The surface this nanobody covers on a HicA-family addiction module toxin from the Terrabacteria group spans a helix rich in charged residues, the face of the neighbouring strands, and adjoining loops.

Target sequence: MPRKYPPLTPDEVVRILRARGFDYDHSRGSHEYYKGTIKGIPRTVTVDVHYGEFDAKMIRFLLDQSGLTREEFYGSTKRTAKKINLRAERYPIPLDEKQG

Starting nanobody: EVQLVESGGGLVQPGGSLRLSCAASGFSSLKLYMSWVRQAPGKGLEWVATIESEGEKKYYVDSVKGRFTISRDNAKKSLYLQMNSLRAEDTAVYYCARTLDPVPDENIEKGIPHRGQGTLVTVSS

Predicted starting complex, target first:
Amino acid sequence: MPRKYPPLTPDEVVRILRARGFDYDHSRGSHEYYKGTIKGIPRTVTVDVHYGEFDAKMIRFLLDQSGLTREEFYGSTKRTAKKINLRAERYPIPLDEKQG
Amino acid sequence: EVQLVESGGGLVQPGGSLRLSCAASGFSSLKLYMSWVRQAPGKGLEWVATIESEGEKKYYVDSVKGRFTISRDNAKKSLYLQMNSLRAEDTAVYYCARTLDPVPDENIEKGIPHRGQGTLVTVSS
């Protein structure tokens, strides 16, 4: 079974965010700030390019910042979807917006 | 703390050559796109060249194609620009940059999360 939160590089996270419509906003030190709107809510995600990989704790923080579920986050690109054994016809996979 | 430091600029005659270097520190990886951009006196930033994360593709603005070669050494966290057949219009401050796209759109500044302080290239008789 794959890890619940396989490690991701800063490059992979930035590609996820851009696939989800986030745009680069600014940098401060090693931190890059990306802004977007997910499920109607404005979001800012911080990517620290100092790290070679983001571990499970850091990825959970990225999920919280982005408002994406694990599947939505990893399912934003073909490469990262494979890490959780997710296969789709198109990437990014649809957002789960009907949580009422 | 992240830094990109350019070197290798100088004064050269038309038709001459220079090799620019860029040393990165504070980045764990240069696996995104790396680019050279330049700013001529009194002008805005102009994109020059981009190289993909493993060097698999290289992109050039038309005005430098065939004259400039971008390269990288990921083990040394370094980026290079070999400039041959230099012309007066190549005179500019050249910046090493981490960029988000292989060929930037009209708003080049938006796509540059990090750049260095630049190195001056002067092409003059």

All structures and binding outcomes here are computed predictions, with no experiment behind them. Each round tests swaps against the parent sequence, the best design so far. Residues belong to the nanobody unless identified as the target's.

## Round 1: P113->V

P113 in CDR3 rests against target Y24 and E32, and its backbone hydrogen-bonds to target S27. In the prediction, P113->V seems to diminish affinity. The variant has no reliable pose, so it is only an inference that proline's rigid ring fits the loop to these strands.

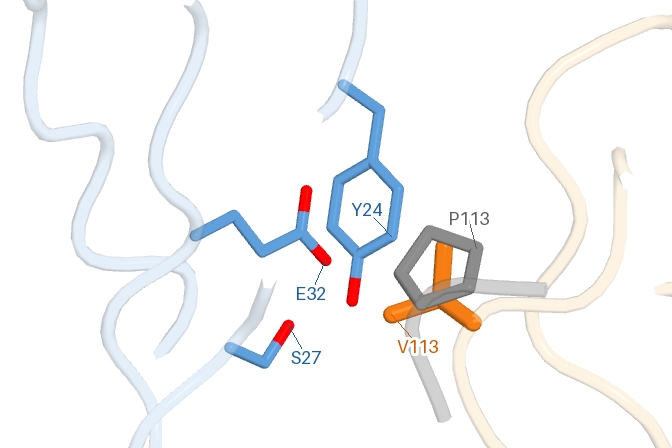
P113->V beside target Y24, S27 and E32, with the old side chain gray, the new one orange and target residues blue. Here and below, any dashes link polar atoms that lie close in one sampled model; the description keeps to bonds found in a majority of the models.

## Round 2: V103->K

V103 in CDR3 makes no lasting contact with the target. Set against the parent sequence, V103->K is predicted to match it. Lysine finds no steady partner either, which probably explains the tie, and valine stays.

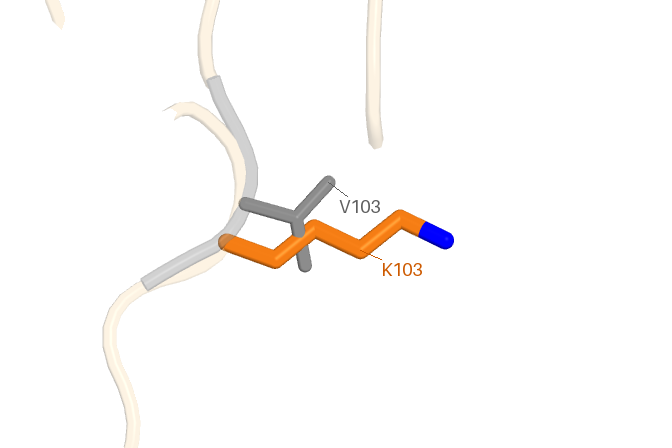
V103->K, with no target residue near enough to draw.

## Round 3: G26->H/L32->K/D101->E

In CDR1, G26 grazes target H50 and L32 leans on target D11, while D101 in CDR3 forms a salt bridge with target R18. Predicted binding after G26->H/L32->K/D101->E is far worse than that of the parent sequence. No dependable pose emerges, and the loss cannot be assigned to any one swap.

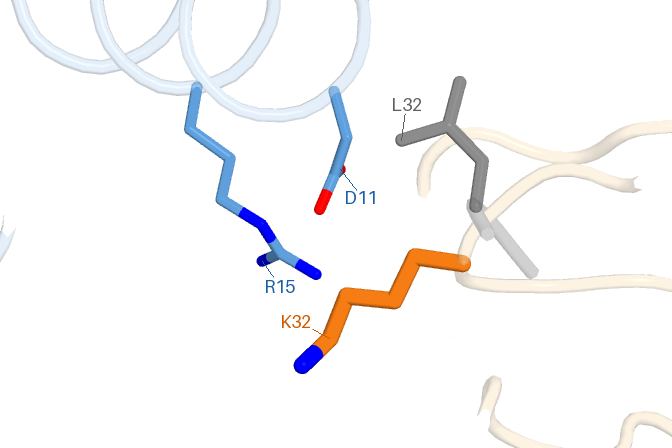
L32->K laid onto the parent's pose, near target D11 and R15.

## Round 4: Y33->D

Y33 in CDR1 only brushes target R15. Y33->D seems to leave modelled affinity intact. Aspartate forms a salt bridge with target R15 and a backbone hydrogen bond to target D11, but also brings its negative charge close to the latter. Attraction and repulsion may cancel.

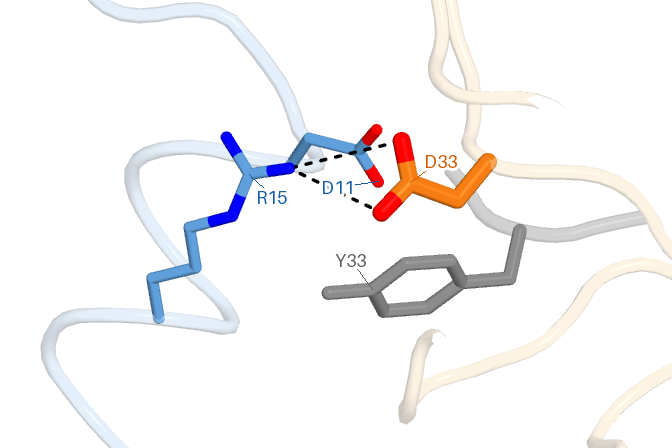
Y33->D with target D11 and R15.

## Round 5: Y33->G

Y33->G removes the ring that skims target R15. The variant stands level with the parent sequence in the calculation. Glycine also makes the backbone bond to target D11, and framework V2 gains contact with target G29. The tyrosine ring apparently contributes little.

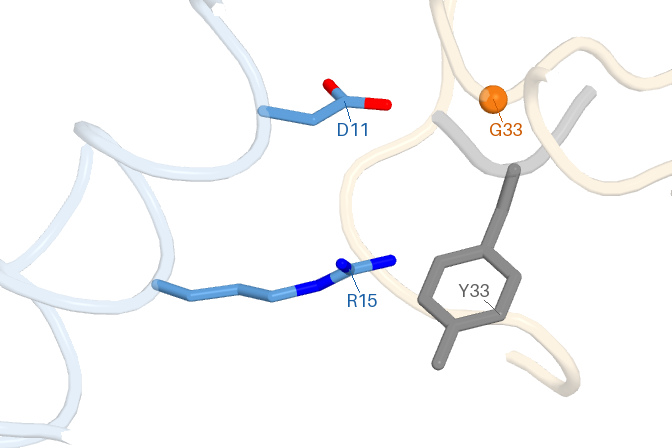
Y33->G with target D11 and R15.

## Round 6: Y33->I

Y33->I puts a branched aliphatic side chain in place of the same tyrosine beside target R15. Predicted binding is better than that of the parent sequence, and the swap is carried forward.

Isoleucine makes the backbone bond to target D11 and also packs against that residue. L32 shifts from target D11 to target P10, and S28 stops packing against target Y51. Since aspartate and glycine make the backbone bond too, the rearranged packing is the likelier source of the gain.

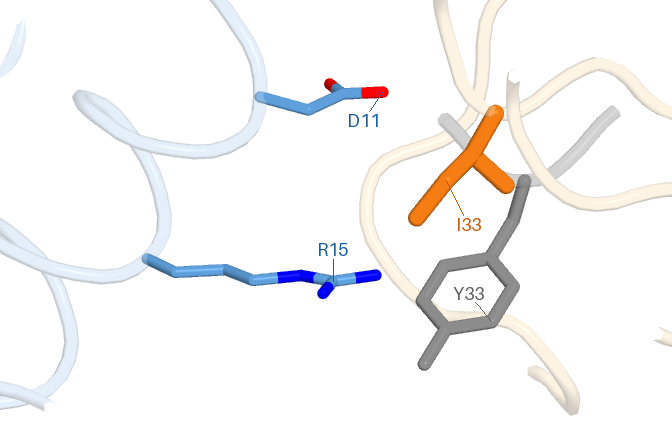
Y33->I with target D11 and R15.

## Round 7: D105->T

D105 in CDR3 has no steady partner on the target. D105->T appears to preserve computed affinity. Threonine is equally unengaged, suggesting that this charge matters little, and aspartate stays.

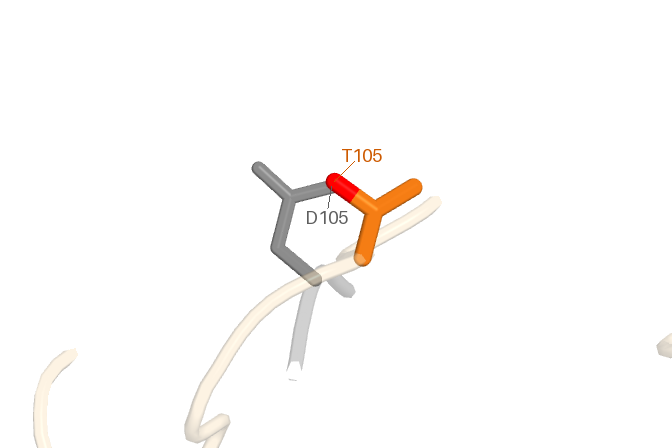
D105->T, with no target residue in drawing range.

## Round 8: D101->E

D101->E lengthens the acid paired with target R18 by one methylene. The variant is predicted to match the parent sequence and is not adopted. Glutamate keeps the salt bridge and adds packing against the arginine. This tolerance points toward the CDR1 swaps as the trouble in round 3.

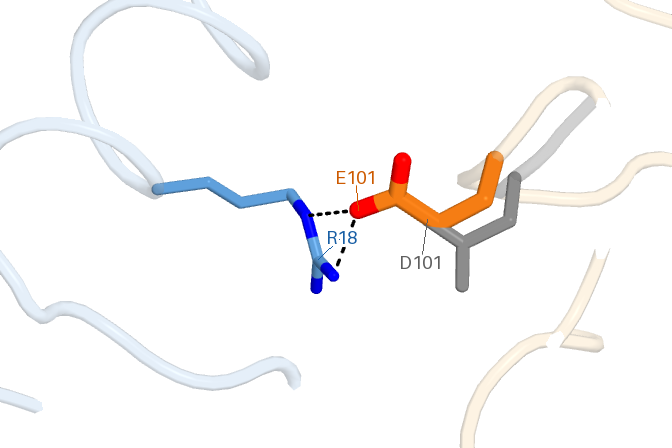
D101->E with target R18.

## Round 9: P113->K

P113 still lies against target Y24 and E32. Modelled binding after P113->K is far worse than that of the parent sequence. No trustworthy pose results, although lysine could in principle pair with target E32. With valine also losing, the site seems to favor proline's compact shape and constrained backbone.

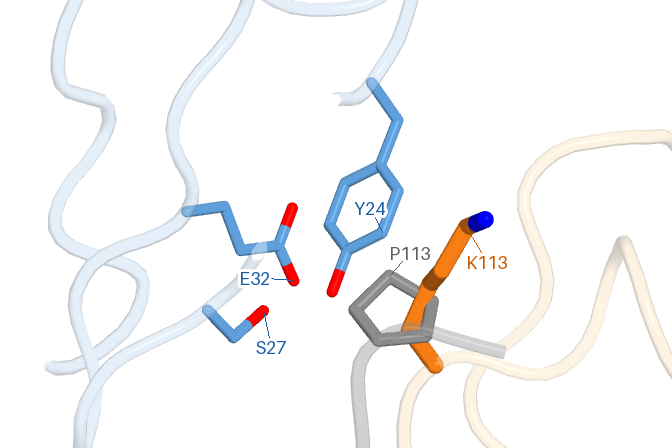
P113->K with target Y24, S27 and E32.

## Round 10: K31->N

K31 in CDR1 makes only glancing contact with target D11. K31->N seems to leave predicted affinity unchanged. Asparagine settles against target T9 and G52 and hydrogen-bonds to the latter's backbone. These extra contacts bring no evident advantage, and lysine stays.

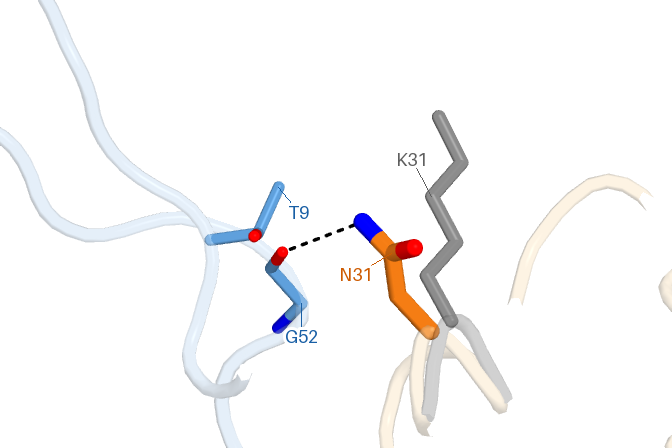
K31->N with target T9 and G52.

## Round 11: L30->G/D101->E

L30 in CDR1 has no stable target contact, while D101 pairs with target R18. L30->G/D101->E is predicted to outperform the parent sequence, and both swaps are kept.

E101 bridges to and lies along target R18, and G30 remains unengaged. Around it, S28 trades a backbone-to-backbone bond with target H50 for one with target V49, K31 gains packing against target P10 and G52, and I33 lets go of target D11. Because D101->E alone is neutral, glycine probably matters, alone or in combination, perhaps by letting CDR1 reseat.

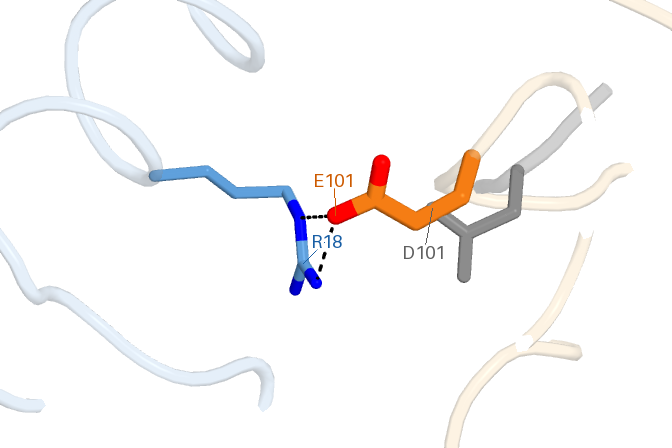
D101->E, one of the paired swaps, with target R18.

## Round 12: K31->R

K31 now lies across target T9, P10 and G52 and shares a backbone hydrogen bond with target D11. Computed binding after K31->R is worse than that of the parent sequence. Arginine retains the packing but loses the backbone bond, and R98 loses its hydrogen bond to target Y34. The broader guanidinium group may nudge the loop out of register.

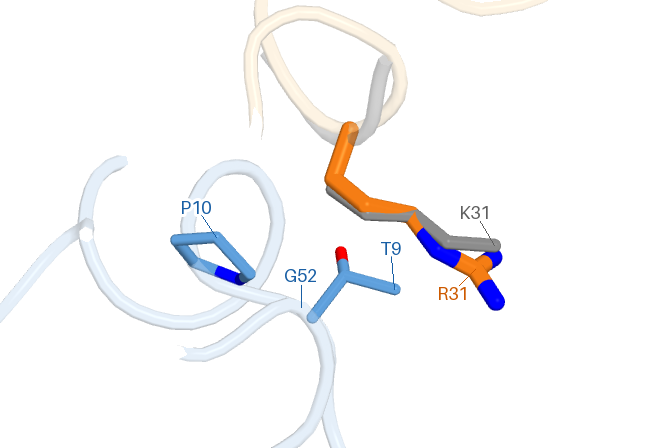
K31->R with target T9, P10 and G52.

## Round 13: G26->Y

G26 sits at the edge of contact with target S30 and H50. G26->Y seems to diminish predicted affinity sharply. There is no credible pose to explain why, but CDR1 may need glycine's small size or backbone freedom, which would also fit round 3.

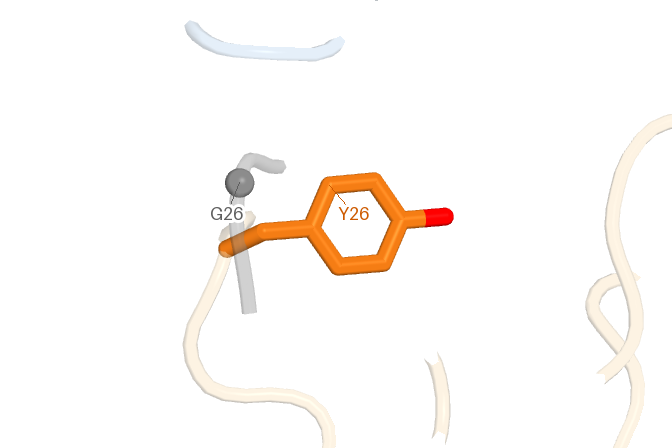
G26->Y, with no target residue close enough to show.

## Round 14: L32->Y

L32 nestles among target P10, D11 and V49. In the model, L32->Y underperforms the parent sequence. Tyrosine still touches target P10 and V49 and hydrogen-bonds to the latter's backbone, but E52 in CDR2 loses its salt bridge to target R15, and R98 its bond to target Y34. Accommodating the larger ring plausibly disturbs the other loops.

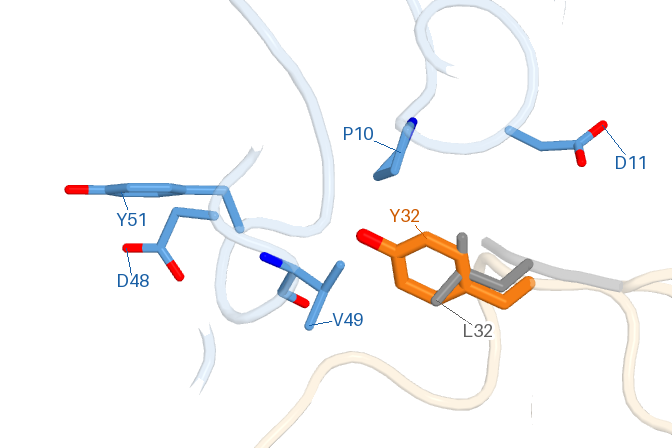
L32->Y among target P10, D11, D48, V49 and Y51.

## Round 15: R98->W

R98, at the base of CDR3, forms a salt bridge with target E32 and a hydrogen bond with target Y34. Binding after R98->W is expected to be far worse than that of the parent sequence. The variant cannot be placed with confidence. A bulky, neutral indole cannot replace the charge pair, which is the likely cause.

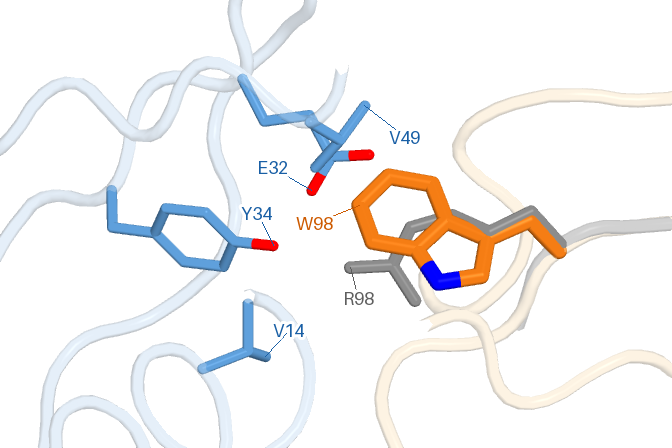
R98->W laid onto the parent's pose, near target V14, E32, Y34 and V49.

## Round 16: G55->D

G55 in CDR2 makes no persistent target contact. G55->D seems to enhance predicted affinity and joins the parent sequence. Aspartate has no steady partner itself, but nearby S53 now touches and hydrogen-bonds to target D11. The benefit is probably indirect, through a shift of CDR2 that outweighs bringing E52 close to the same acid.

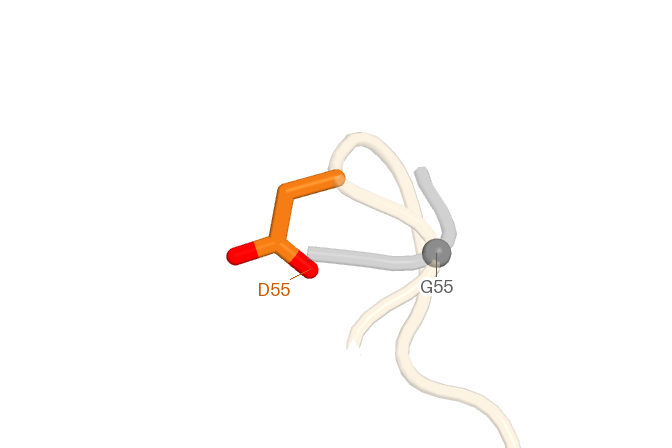
G55->D, with no target residue near enough to draw.

## Round 17: S28->T

S28 in CDR1 hydrogen-bonds to the backbone of target H50, Y51 and G52, while its own backbone pairs with that of target V49. S28->T is computed to fall short of the parent sequence.

Threonine keeps only the bonds to target V49 and H50 and presses against target G52. K31 loses its packing on target P10 and its bond to target D11, and S53 no longer packs against the latter. The added methyl group probably crowds this turn.

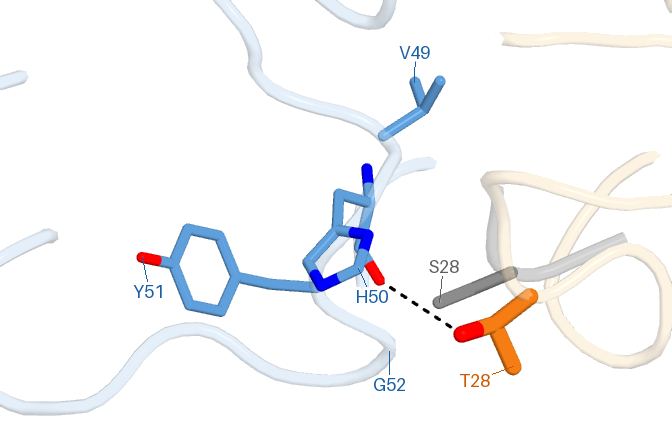
S28->T with target V49, H50, Y51 and G52.

## Round 18: S28->V/L32->I/E101->Y

S28 bonds to the target's V49–G52 loop, L32 touches target P10 and V49, and E101 pairs with target R18. Predicted binding after S28->V/L32->I/E101->Y is far worse than that of the parent sequence.

V28 merely touches target G52, I32 keeps only target P10, and Y101 lies against target R18 without a salt bridge. K31, R98 and L100 also lose packing. Each swap sheds an interaction, so none can be singled out.

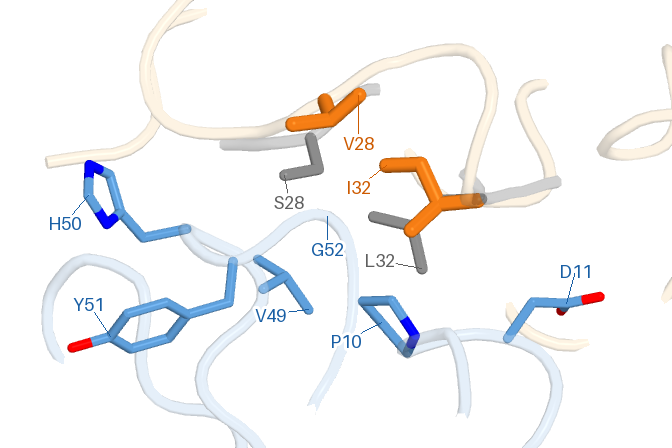
S28->V/L32->I with target P10, D11, V49, H50, Y51 and G52.

## Round 19: S28->A/V103->K/G111->L

S28 holds its hydrogen bonds to the target's V49–G52 loop, while V103 and G111 in CDR3 have no steady contacts. S28->A/V103->K/G111->L is predicted to outperform the parent sequence, and all three swaps are kept.

Alanine retains only the backbone bond to target V49. K103 lies against target R18 despite their like charges, and L111 grazes it. E101 moves its salt bridge to target R15 and bonds to target R18 through its backbone, while E106 takes over the bridge to that arginine. This wider charge network may outweigh the lost serine bonds, though no single swap can be credited.

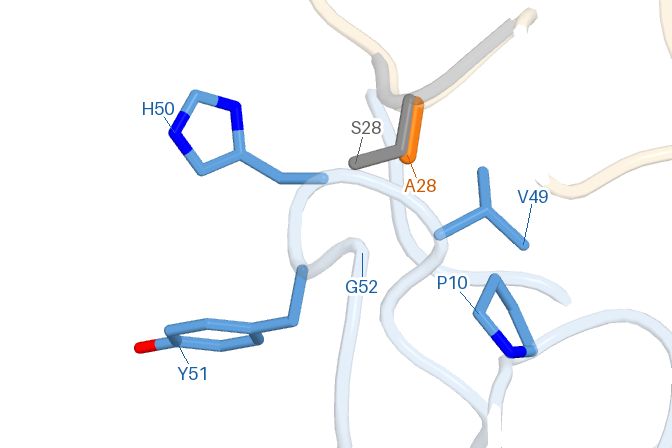
S28->A with target P10, V49, H50, Y51 and G52.

## The final design

The best design overall comes from round 19 and carries S28->A/L30->G/Y33->I/G55->D/D101->E/V103->K/G111->L. Its interface is confidently modelled, and its predicted binding is far better than that of the starting nanobody.

Final sequence: EVQLVESGGGLVQPGGSLRLSCAASGFASGKLIMSWVRQAPGKGLEWVATIESEDEKKYYVDSVKGRFTISRDNAKKSLYLQMNSLRAEDTAVYYCARTLEPKPDENIEKLIPHRGQGTLVTVSS

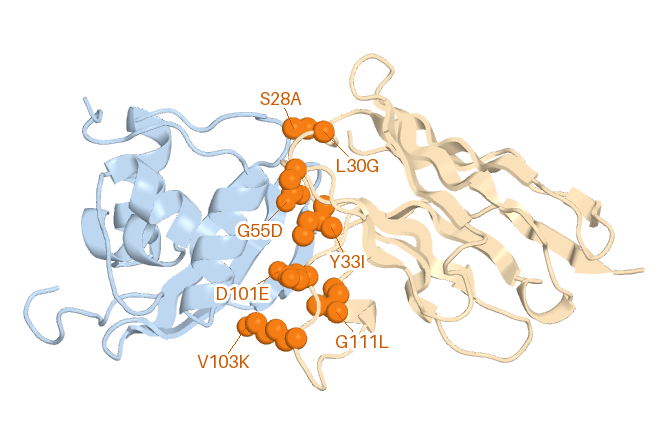
The final complex, with the target pale blue, the nanobody pale orange and side chains that differ from the start as orange spheres.

## What the target wants

On the target's strands, the predictions favor arginine at 98 to pair with target E32, and proline at 113 against target Y24 and E32. L100 packs nearby but is untested. Target R15 and R18 are met by acids at 52, 101 and 106, and target R79 by E54.

In CDR1, the predictions favor a close fit: glycine at 26, a small unbranched residue at 28 that keeps the backbone bond to target V49, lysine at 31 (asparagine ties in an earlier parent), and leucine at 32 against target P10 and V49. I33, G30 and D55 accompany predicted gains yet lack steady contacts in the final complex, so they may act through loop shape.

The swaps to avoid, by these predictions, add bulk at 26, 31 or 32, introduce branching at 28, or remove R98 or P113.